A binder for this site on the DUF4911 domain-containing protein from Thermotogales faces a problem of mixed chemistry. The surface is largely helical, with aromatic and aliphatic side chains lying among carboxylates and an amide. Covering nonpolar groups is generally favorable, but a polar group that loses its water needs another partner.

The target sequence is: MEYDIYVKMAREDVHTLGYIVEAEDNLVNIRKYENGLLRILTTEGLKDEVLDFLNELKNFIPLEVVDVRVNNGDI

The starting binder, a nanobody, is: QVQLQESGGGLVQAGGSLRLSCAASGYTSSISMTGWYRQAPGKEREFVAAITSNGGARYADSVKGRFTISRDNAKNTVYLQMNSLKPEDTAVYYCAALAVRGRARLYWGQGTQVTVSS

The two are predicted to dock like this:
Amino acid sequence: MEYDIYVKMAREDVHTLGYIVEAEDNLVNIRKYENGLLRILTTEGLKDEVLDFLNELKNFIPLEVVDVRVNNGDI
Amino acid sequence: QVQLQESGGGLVQAGGSLRLSCAASGYTSSISMTGWYRQAPGKEREFVAAITSNGGARYADSVKGRFTISRDNAKNTVYLQMNSLKPEDTAVYYCAALAVRGRARLYWGQGTQVTVSS
């Protein structure tokens, strides 16, 4: 089962996030950024780890997790 | 297993400068971002500046133009150059590092005191 995590953050910070997650493990799978809203795809097994990562990242980068939804096949 | 050691704090007159250092040891290859927070008596800890492992820097508005964060990869050390210091900058300054290899984890140093006299 896959989930979408929606994160409100500035576009320039998405580039910083991308750099940080370039490390292996594919922890954060960035799918789309539109109108200040980032969509991250994850699995049920990794969802809590991604949310924990975003919570720690708030210490350095302004961001807000605004929604978590089951992904029903969106790319 | 990242350890952070701050240094460079002290007493300085308003208008003066200090450079803080944050030396990292242990599993430092896991560090993706390092930054500084500060806490004045009776106030909440607040963000000051942060830098990514590739050099991208961020600053709180209150310190932009006066403080510069930098890194020396060979020494696993992050610096905070603080210029034009004001009494309002008086605080304990804490280094923090975000390590992302495996489970994301935030590490904190013990803090170094900065006191700016008028």

All structures and shifts in binding described here come from computation, and none has been checked by experiment. Residues are numbered sequentially along each chain, without an antibody numbering scheme. Each candidate changes the binder and is compared with the reference, the best design so far.

The first candidate is Leu98Phe + Leu106Thr, in CDR3, the third binding loop. Leu98 lies against target Leu57 and Phe60, and Leu106 against target Asn59 and Phe60. The pair ranks higher and becomes the reference. Phe98 additionally reaches target Phe53 and Glu56, while Thr106 hydrogen bonds to target Glu56 and Asn59, although a few nonpolar contacts elsewhere disappear. Broader coverage by the ring and new polar pairing are both plausible causes.

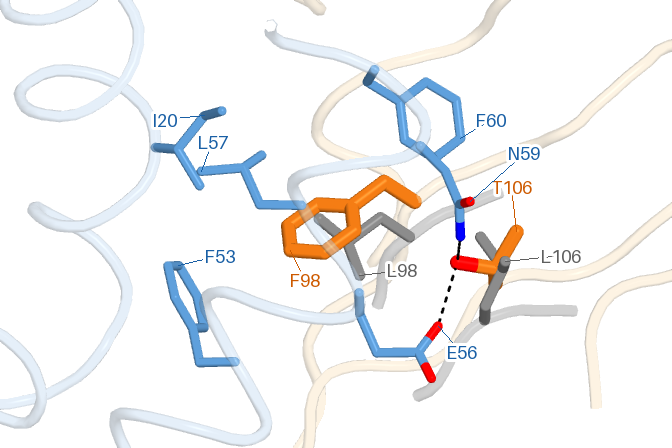
Leu98Phe + Leu106Thr near target Phe53, Glu56, Leu57, Asn59 and Phe60, with old side chains gray, new ones orange and target residues blue. These views use one predicted model apiece and draw its polar contacts as dashes; the description keeps to bonds found in a majority of the models.

Arg58Ile alters a CDR2 residue that forms a salt bridge with target Asp13, hydrogen bonds to the backbone of target Phe60 and touches target Pro62. Predicted affinity decreases, so Arg58 stays. Isoleucine only grazes the target, probably because it has neither the reach nor the charged, hydrogen-donating tip of arginine.

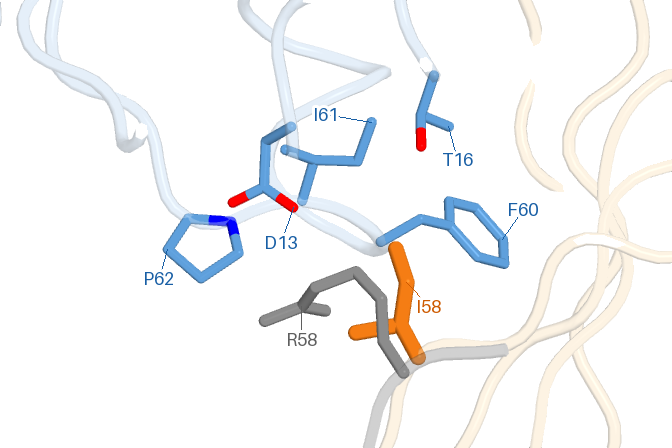
Arg58Ile with target Asp13, Thr16, Phe60, Ile61 and Pro62.

In CDR1, Ser32Tyr replaces a small residue resting against target Ile20. The change is predicted to be advantageous and is carried forward. Tyr32 spans target Ile20, Ala23 and Glu24 and hydrogen bonds to that glutamate. Tyrosine seems to suit this helix by offering a ring to its nonpolar part and a hydroxyl to its carboxylate.

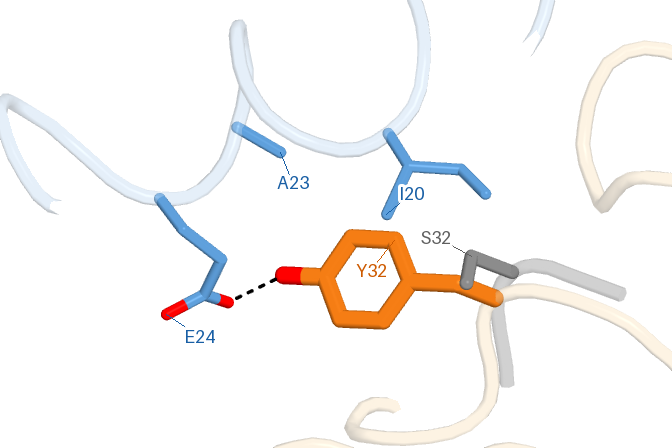
Ser32Tyr with target Ile20, Ala23 and Glu24.

Tyr32Phe + Met33Gln changes that tyrosine and its neighbor, which contacts target Thr16, Ile20, Phe60 and Ile61. The candidate ranks far lower and is set aside. No reliable bound structure emerges, so any explanation rests on chemistry alone. Removing the hydroxyl that pairs with target Glu24 could be costly, as could placing an amide among nonpolar groups.

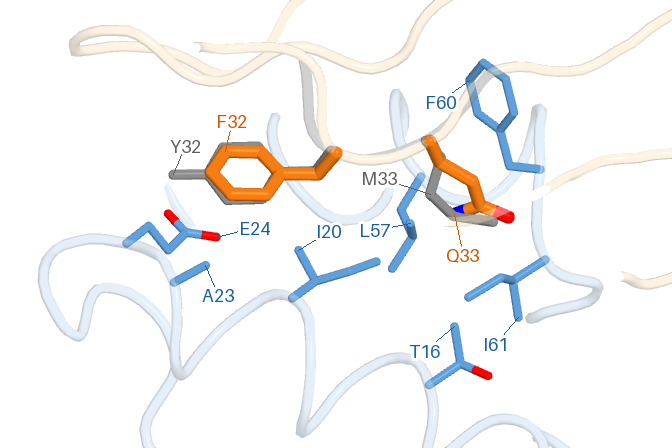
Tyr32Phe + Met33Gln with target Thr16, Ile20, Glu24, Phe60 and Ile61.

Thr106Ala shortens the CDR3 residue that hydrogen bonds to target Glu56 and Asn59 and touches target Phe60. This is predicted to be severely damaging, and Thr106 remains. Alanine keeps a backbone hydrogen bond to target Glu56 and the contact with Phe60, but both side-chain hydrogen bonds vanish. The backbone interaction alone appears insufficient.

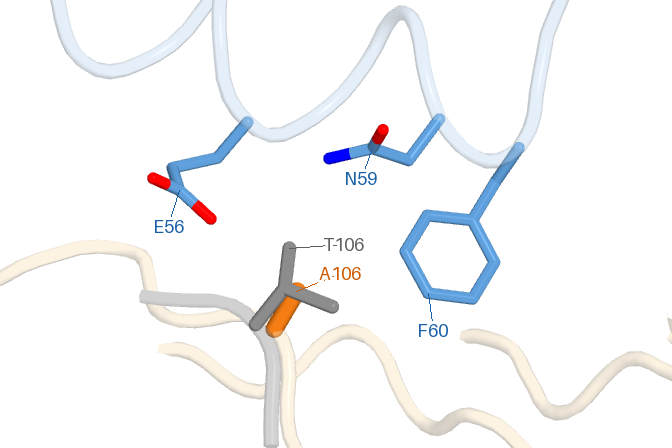
Thr106Ala with target Glu56, Asn59 and Phe60.

Thr106Val exchanges the hydroxyl serving target Glu56 and Asn59 for a methyl group of similar size. It ranks lower, leaving the reference in place. Valine touches both residues and preserves the backbone bond, while binder Tyr37 loses its packing against target Asn59. Because the shape is nearly conserved, the result suggests that the hydroxyl itself matters. The milder penalty than with alanine suggests that matching the shape of threonine also helps.

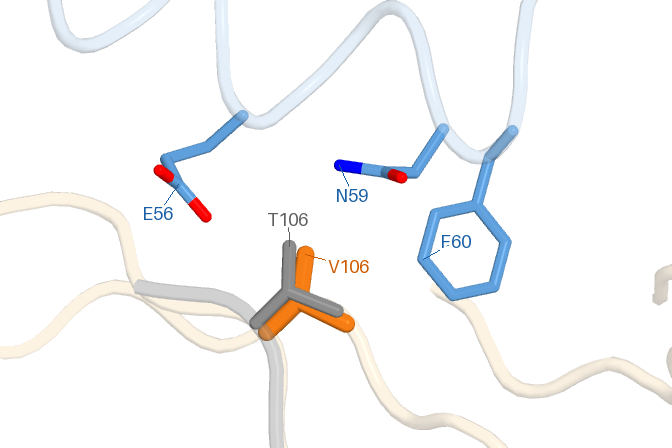
Thr106Val with target Glu56, Asn59 and Phe60.

Thr52Ser removes a methyl group from a CDR2 residue lying against target Tyr19. Predicted affinity increases, and Ser52 enters the reference. The serine merely brushes target Thr16, and binder Met33 loses contact with target Ile61. These contacts do not explain the gain.

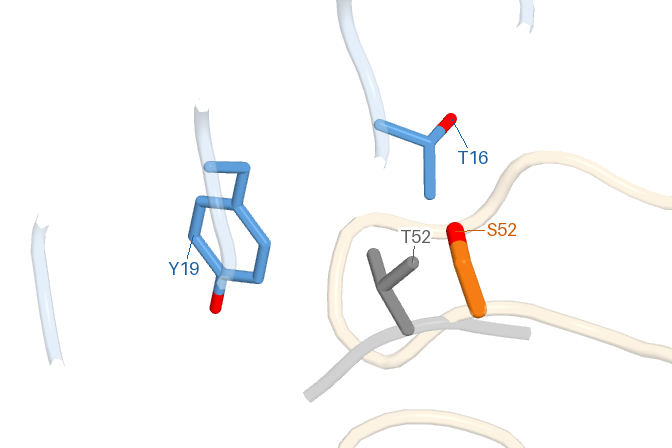
Thr52Ser with target Thr16 and Tyr19.

Met33Ile + Ser52Val alters both of those binder positions, where methionine now touches target Phe60 and serine sits just within reach of target Thr16. The combination ranks higher, and both changes are kept. Ile33 meets target Phe60 and Ile61, and Val52 settles against target Thr16 and Tyr19. Branched nonpolar side chains probably fit these surfaces more closely, though their separate contributions are unknown.

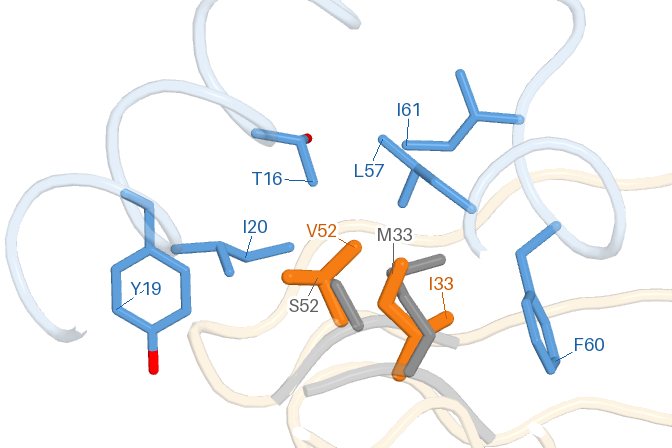
Met33Ile + Ser52Val with target Thr16, Tyr19, Phe60 and Ile61.

Phe98Leu + Arg105Glu lies in CDR3. Phe98 contacts target Ile20, Phe53, Glu56, Leu57 and Phe60, whereas Arg105 hardly reaches target Glu56. The pair is predicted to be damaging and is dropped. Leu98 gives up target Ile20 and Phe53, and Glu105 stays at the margin. Reduced nonpolar coverage may be responsible, but so may a new negative charge near target Glu56.

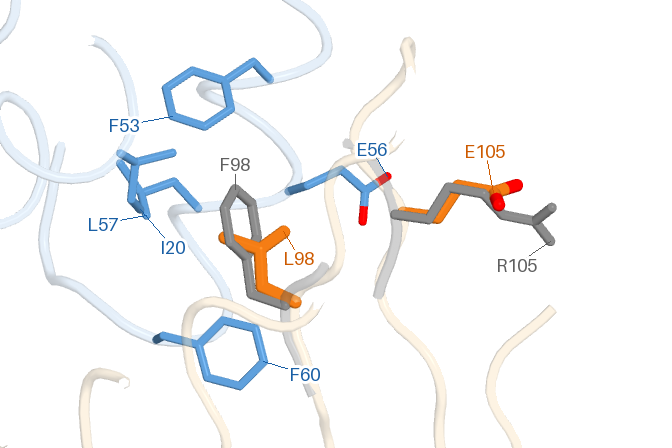
Phe98Leu + Arg105Glu with target Ile20, Phe53, Glu56, Leu57 and Phe60.

Val52Ile + Phe98Tyr enlarges the residue on target Thr16 and Tyr19 and adds a hydroxyl to the ring among target Ile20, Phe53, Leu57 and Phe60. Predicted affinity decreases sharply, and neither change is kept. Ile52 retains the partners of valine. Tyr98 hydrogen bonds to target Glu24, but binder Tyr32 loses its hold on that glutamate, and binder Thr106 its bond to target Asn59. The new hydrogen bond may come at the expense of existing ones, although a cost from Ile52 cannot be excluded.

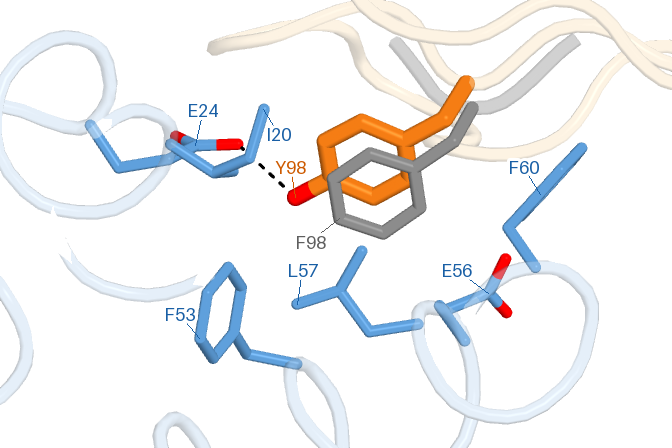
Phe98Tyr with target Ile20, Glu24, Phe53, Leu57 and Phe60.

Ile33Lys + Phe98Trp changes two residues that share target Phe60, with Ile33 also touching target Ile61 and Phe98 covering the adjoining nonpolar patch. This candidate ranks far lower, so the reference stands. The complex cannot be modelled with confidence. Burial of a charge and crowding by the larger ring are both possible reasons.

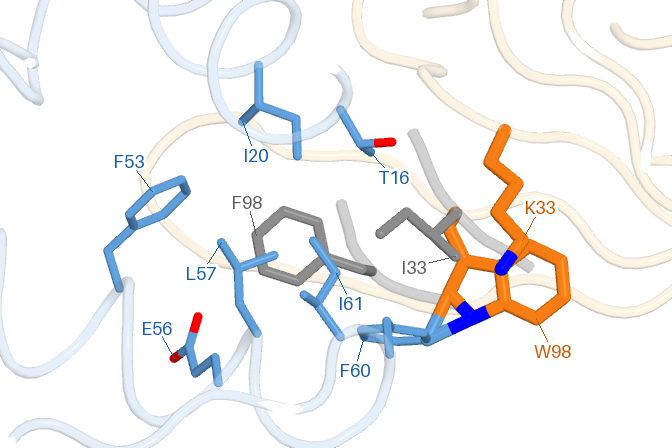
Ile33Lys + Phe98Trp with target Ile20, Phe53, Leu57, Phe60 and Ile61.

Further along CDR3, Gly102Tyr + Arg103Lys replaces a glycine that skims target Glu49 and an arginine that forms a salt bridge with target Asp52. The pair is predicted to be tolerated, ranking about level, and the reference is unchanged. Neither new residue holds a persistent contact with the target. The salt bridge may therefore be worth little, as is common for ion pairs exposed to water.

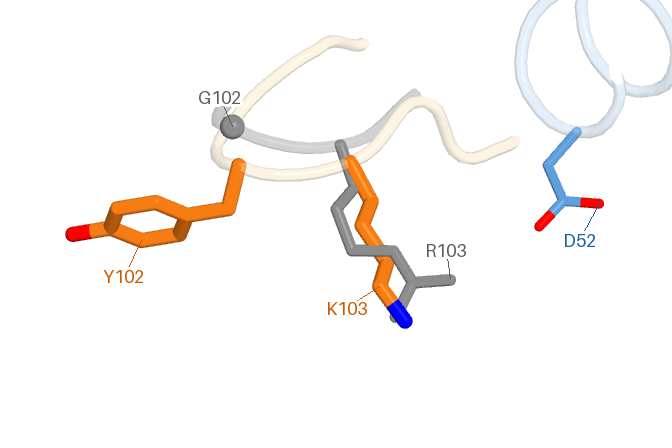
Gly102Tyr + Arg103Lys with target Asp52.

Ser53Trp + Val100Asp involves a CDR2 serine hydrogen bonded to target Tyr19 and a CDR3 valine touching target Glu24. Predicted affinity decreases greatly, and the pair is discarded. Trp53 leans on target Tyr19 without the hydrogen bond, while binder Tyr32 and Val52 lose contact with that ring. Asp100 scarcely meets target Glu24. Crowding by tryptophan, repulsion between carboxylates, or both could account for the loss.

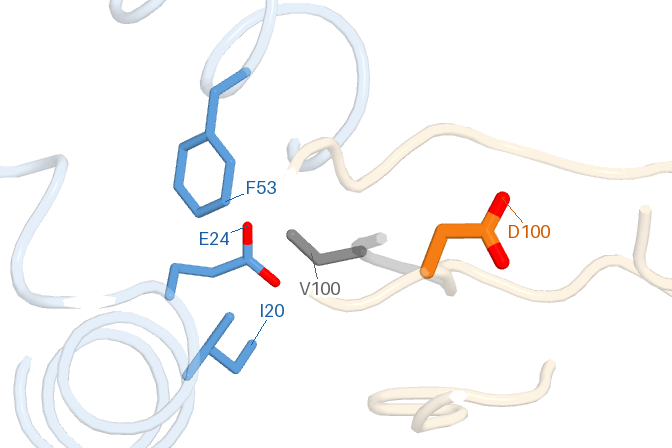
Val100Asp with target Ile20, Glu24 and Phe53.

Thr106Arg puts a long, positive side chain where threonine hydrogen bonds to target Glu56 and Asn59. The change is predicted to be strongly damaging, so threonine stays. Arg106 bonds to target Asn59 and touches target Phe60, but despite its charge it forms no salt bridge with target Glu56, and both the backbone and side-chain bonds to that glutamate are lost. Arginine is probably too long to pair with so close a partner.

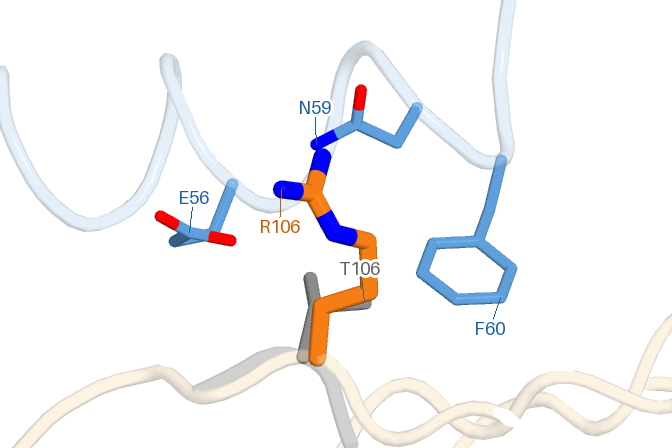
Thr106Arg with target Glu56, Asn59 and Phe60.

Tyr32Asp + Ala97Phe replaces the CDR1 ring, now spread over target Tyr19, Ile20, Ala23 and Glu24, and a CDR3 alanine in marginal contact with target Phe60. The design ranks much lower and is not retained. Asp32 reaches only target Ile20, and Phe97 adds no appreciable contact. Trading the ring for a negative charge near target Glu24 is a likely cost, though bulk at binder position 97 might also disturb the loop.

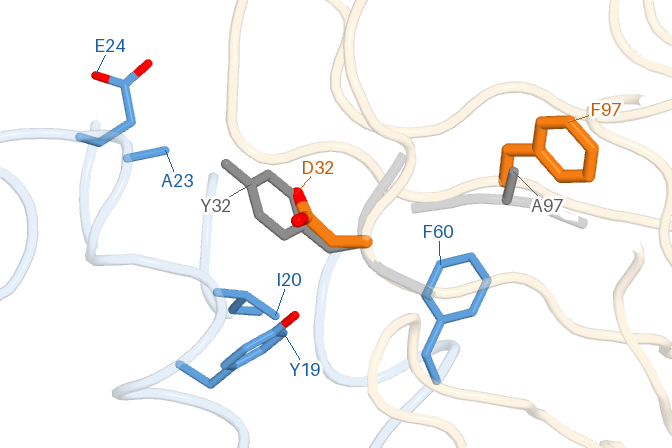
Tyr32Asp + Ala97Phe with target Tyr19, Ile20, Ala23, Glu24 and Phe60.

Thr106Ile keeps the branching of threonine and substitutes an ethyl group for the hydroxyl paired with target Glu56 and Asn59. Predicted affinity decreases steeply, and the reference holds. Ile106 rests against target Glu56, Asn59 and Phe60 but makes no hydrogen bond to them, even through its backbone. Since valine keeps that backbone bond and costs less, the extra carbon may push the loop out of position.

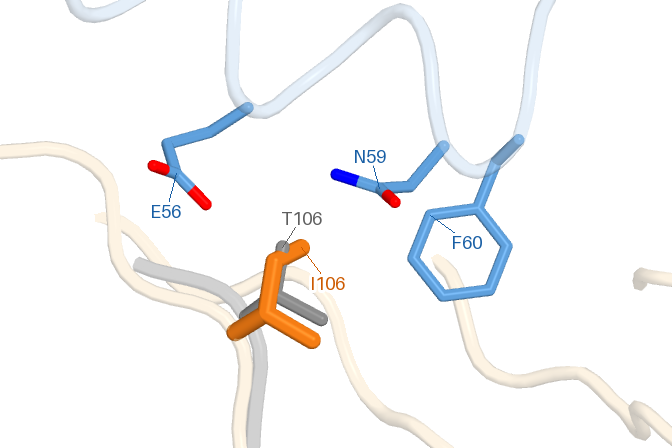
Thr106Ile with target Glu56, Asn59 and Phe60.

The best design overall carries Ser32Tyr + Met33Ile + Thr52Val + Leu98Phe + Leu106Thr. It ranks far higher than the starting nanobody, and its interface is modelled with confidence.

Its sequence is: QVQLQESGGGLVQAGGSLRLSCAASGYTSSIYITGWYRQAPGKEREFVAAIVSNGGARYADSVKGRFTISRDNAKNTVYLQMNSLKPEDTAVYYCAAFAVRGRARTYWGQGTQVTVSS

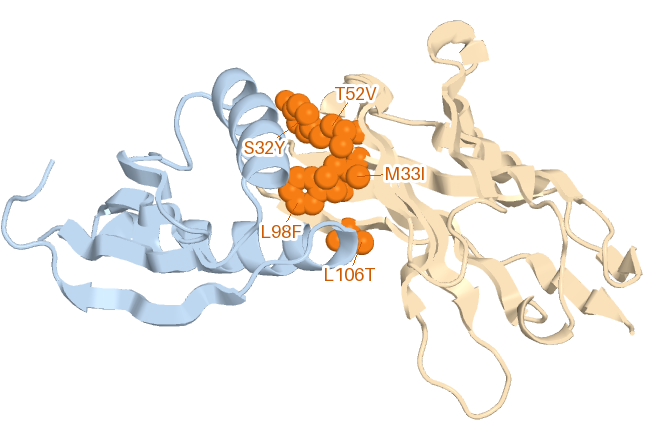
The final complex, with the target pale blue, the binder pale orange and the side chains that differ from the start as orange spheres.

For this target, the predictions favor closely fitted nonpolar side chains flanked by hydroxyl groups. At the center, binder Phe98 covers target Ile20, Phe53, Leu57 and Phe60, while Ile33 meets target Phe60 and Ile61, and nearby Val52 lies on target Thr16 and Tyr19. The support for these three comes from paired changes. Single changes support tyrosine at binder position 32, with its hydroxyl on target Glu24, and threonine at 106, compact enough to pair with both target Glu56 and Asn59. They also favor arginine over isoleucine at 58, although its only contact in the final model is target Pro62. Binder Ser53 keeps a hydrogen bond to target Tyr19, whereas positions 102 and 103 appear permissive.

The predictions disfavor removing the hydroxyl or adding bulk at binder position 106. Less certainly, because the changes come in pairs, they disfavor a polar or charged residue at 33, replacements for phenylalanine at 98, a large ring at 53, and carboxylates near target Glu24 or Glu56.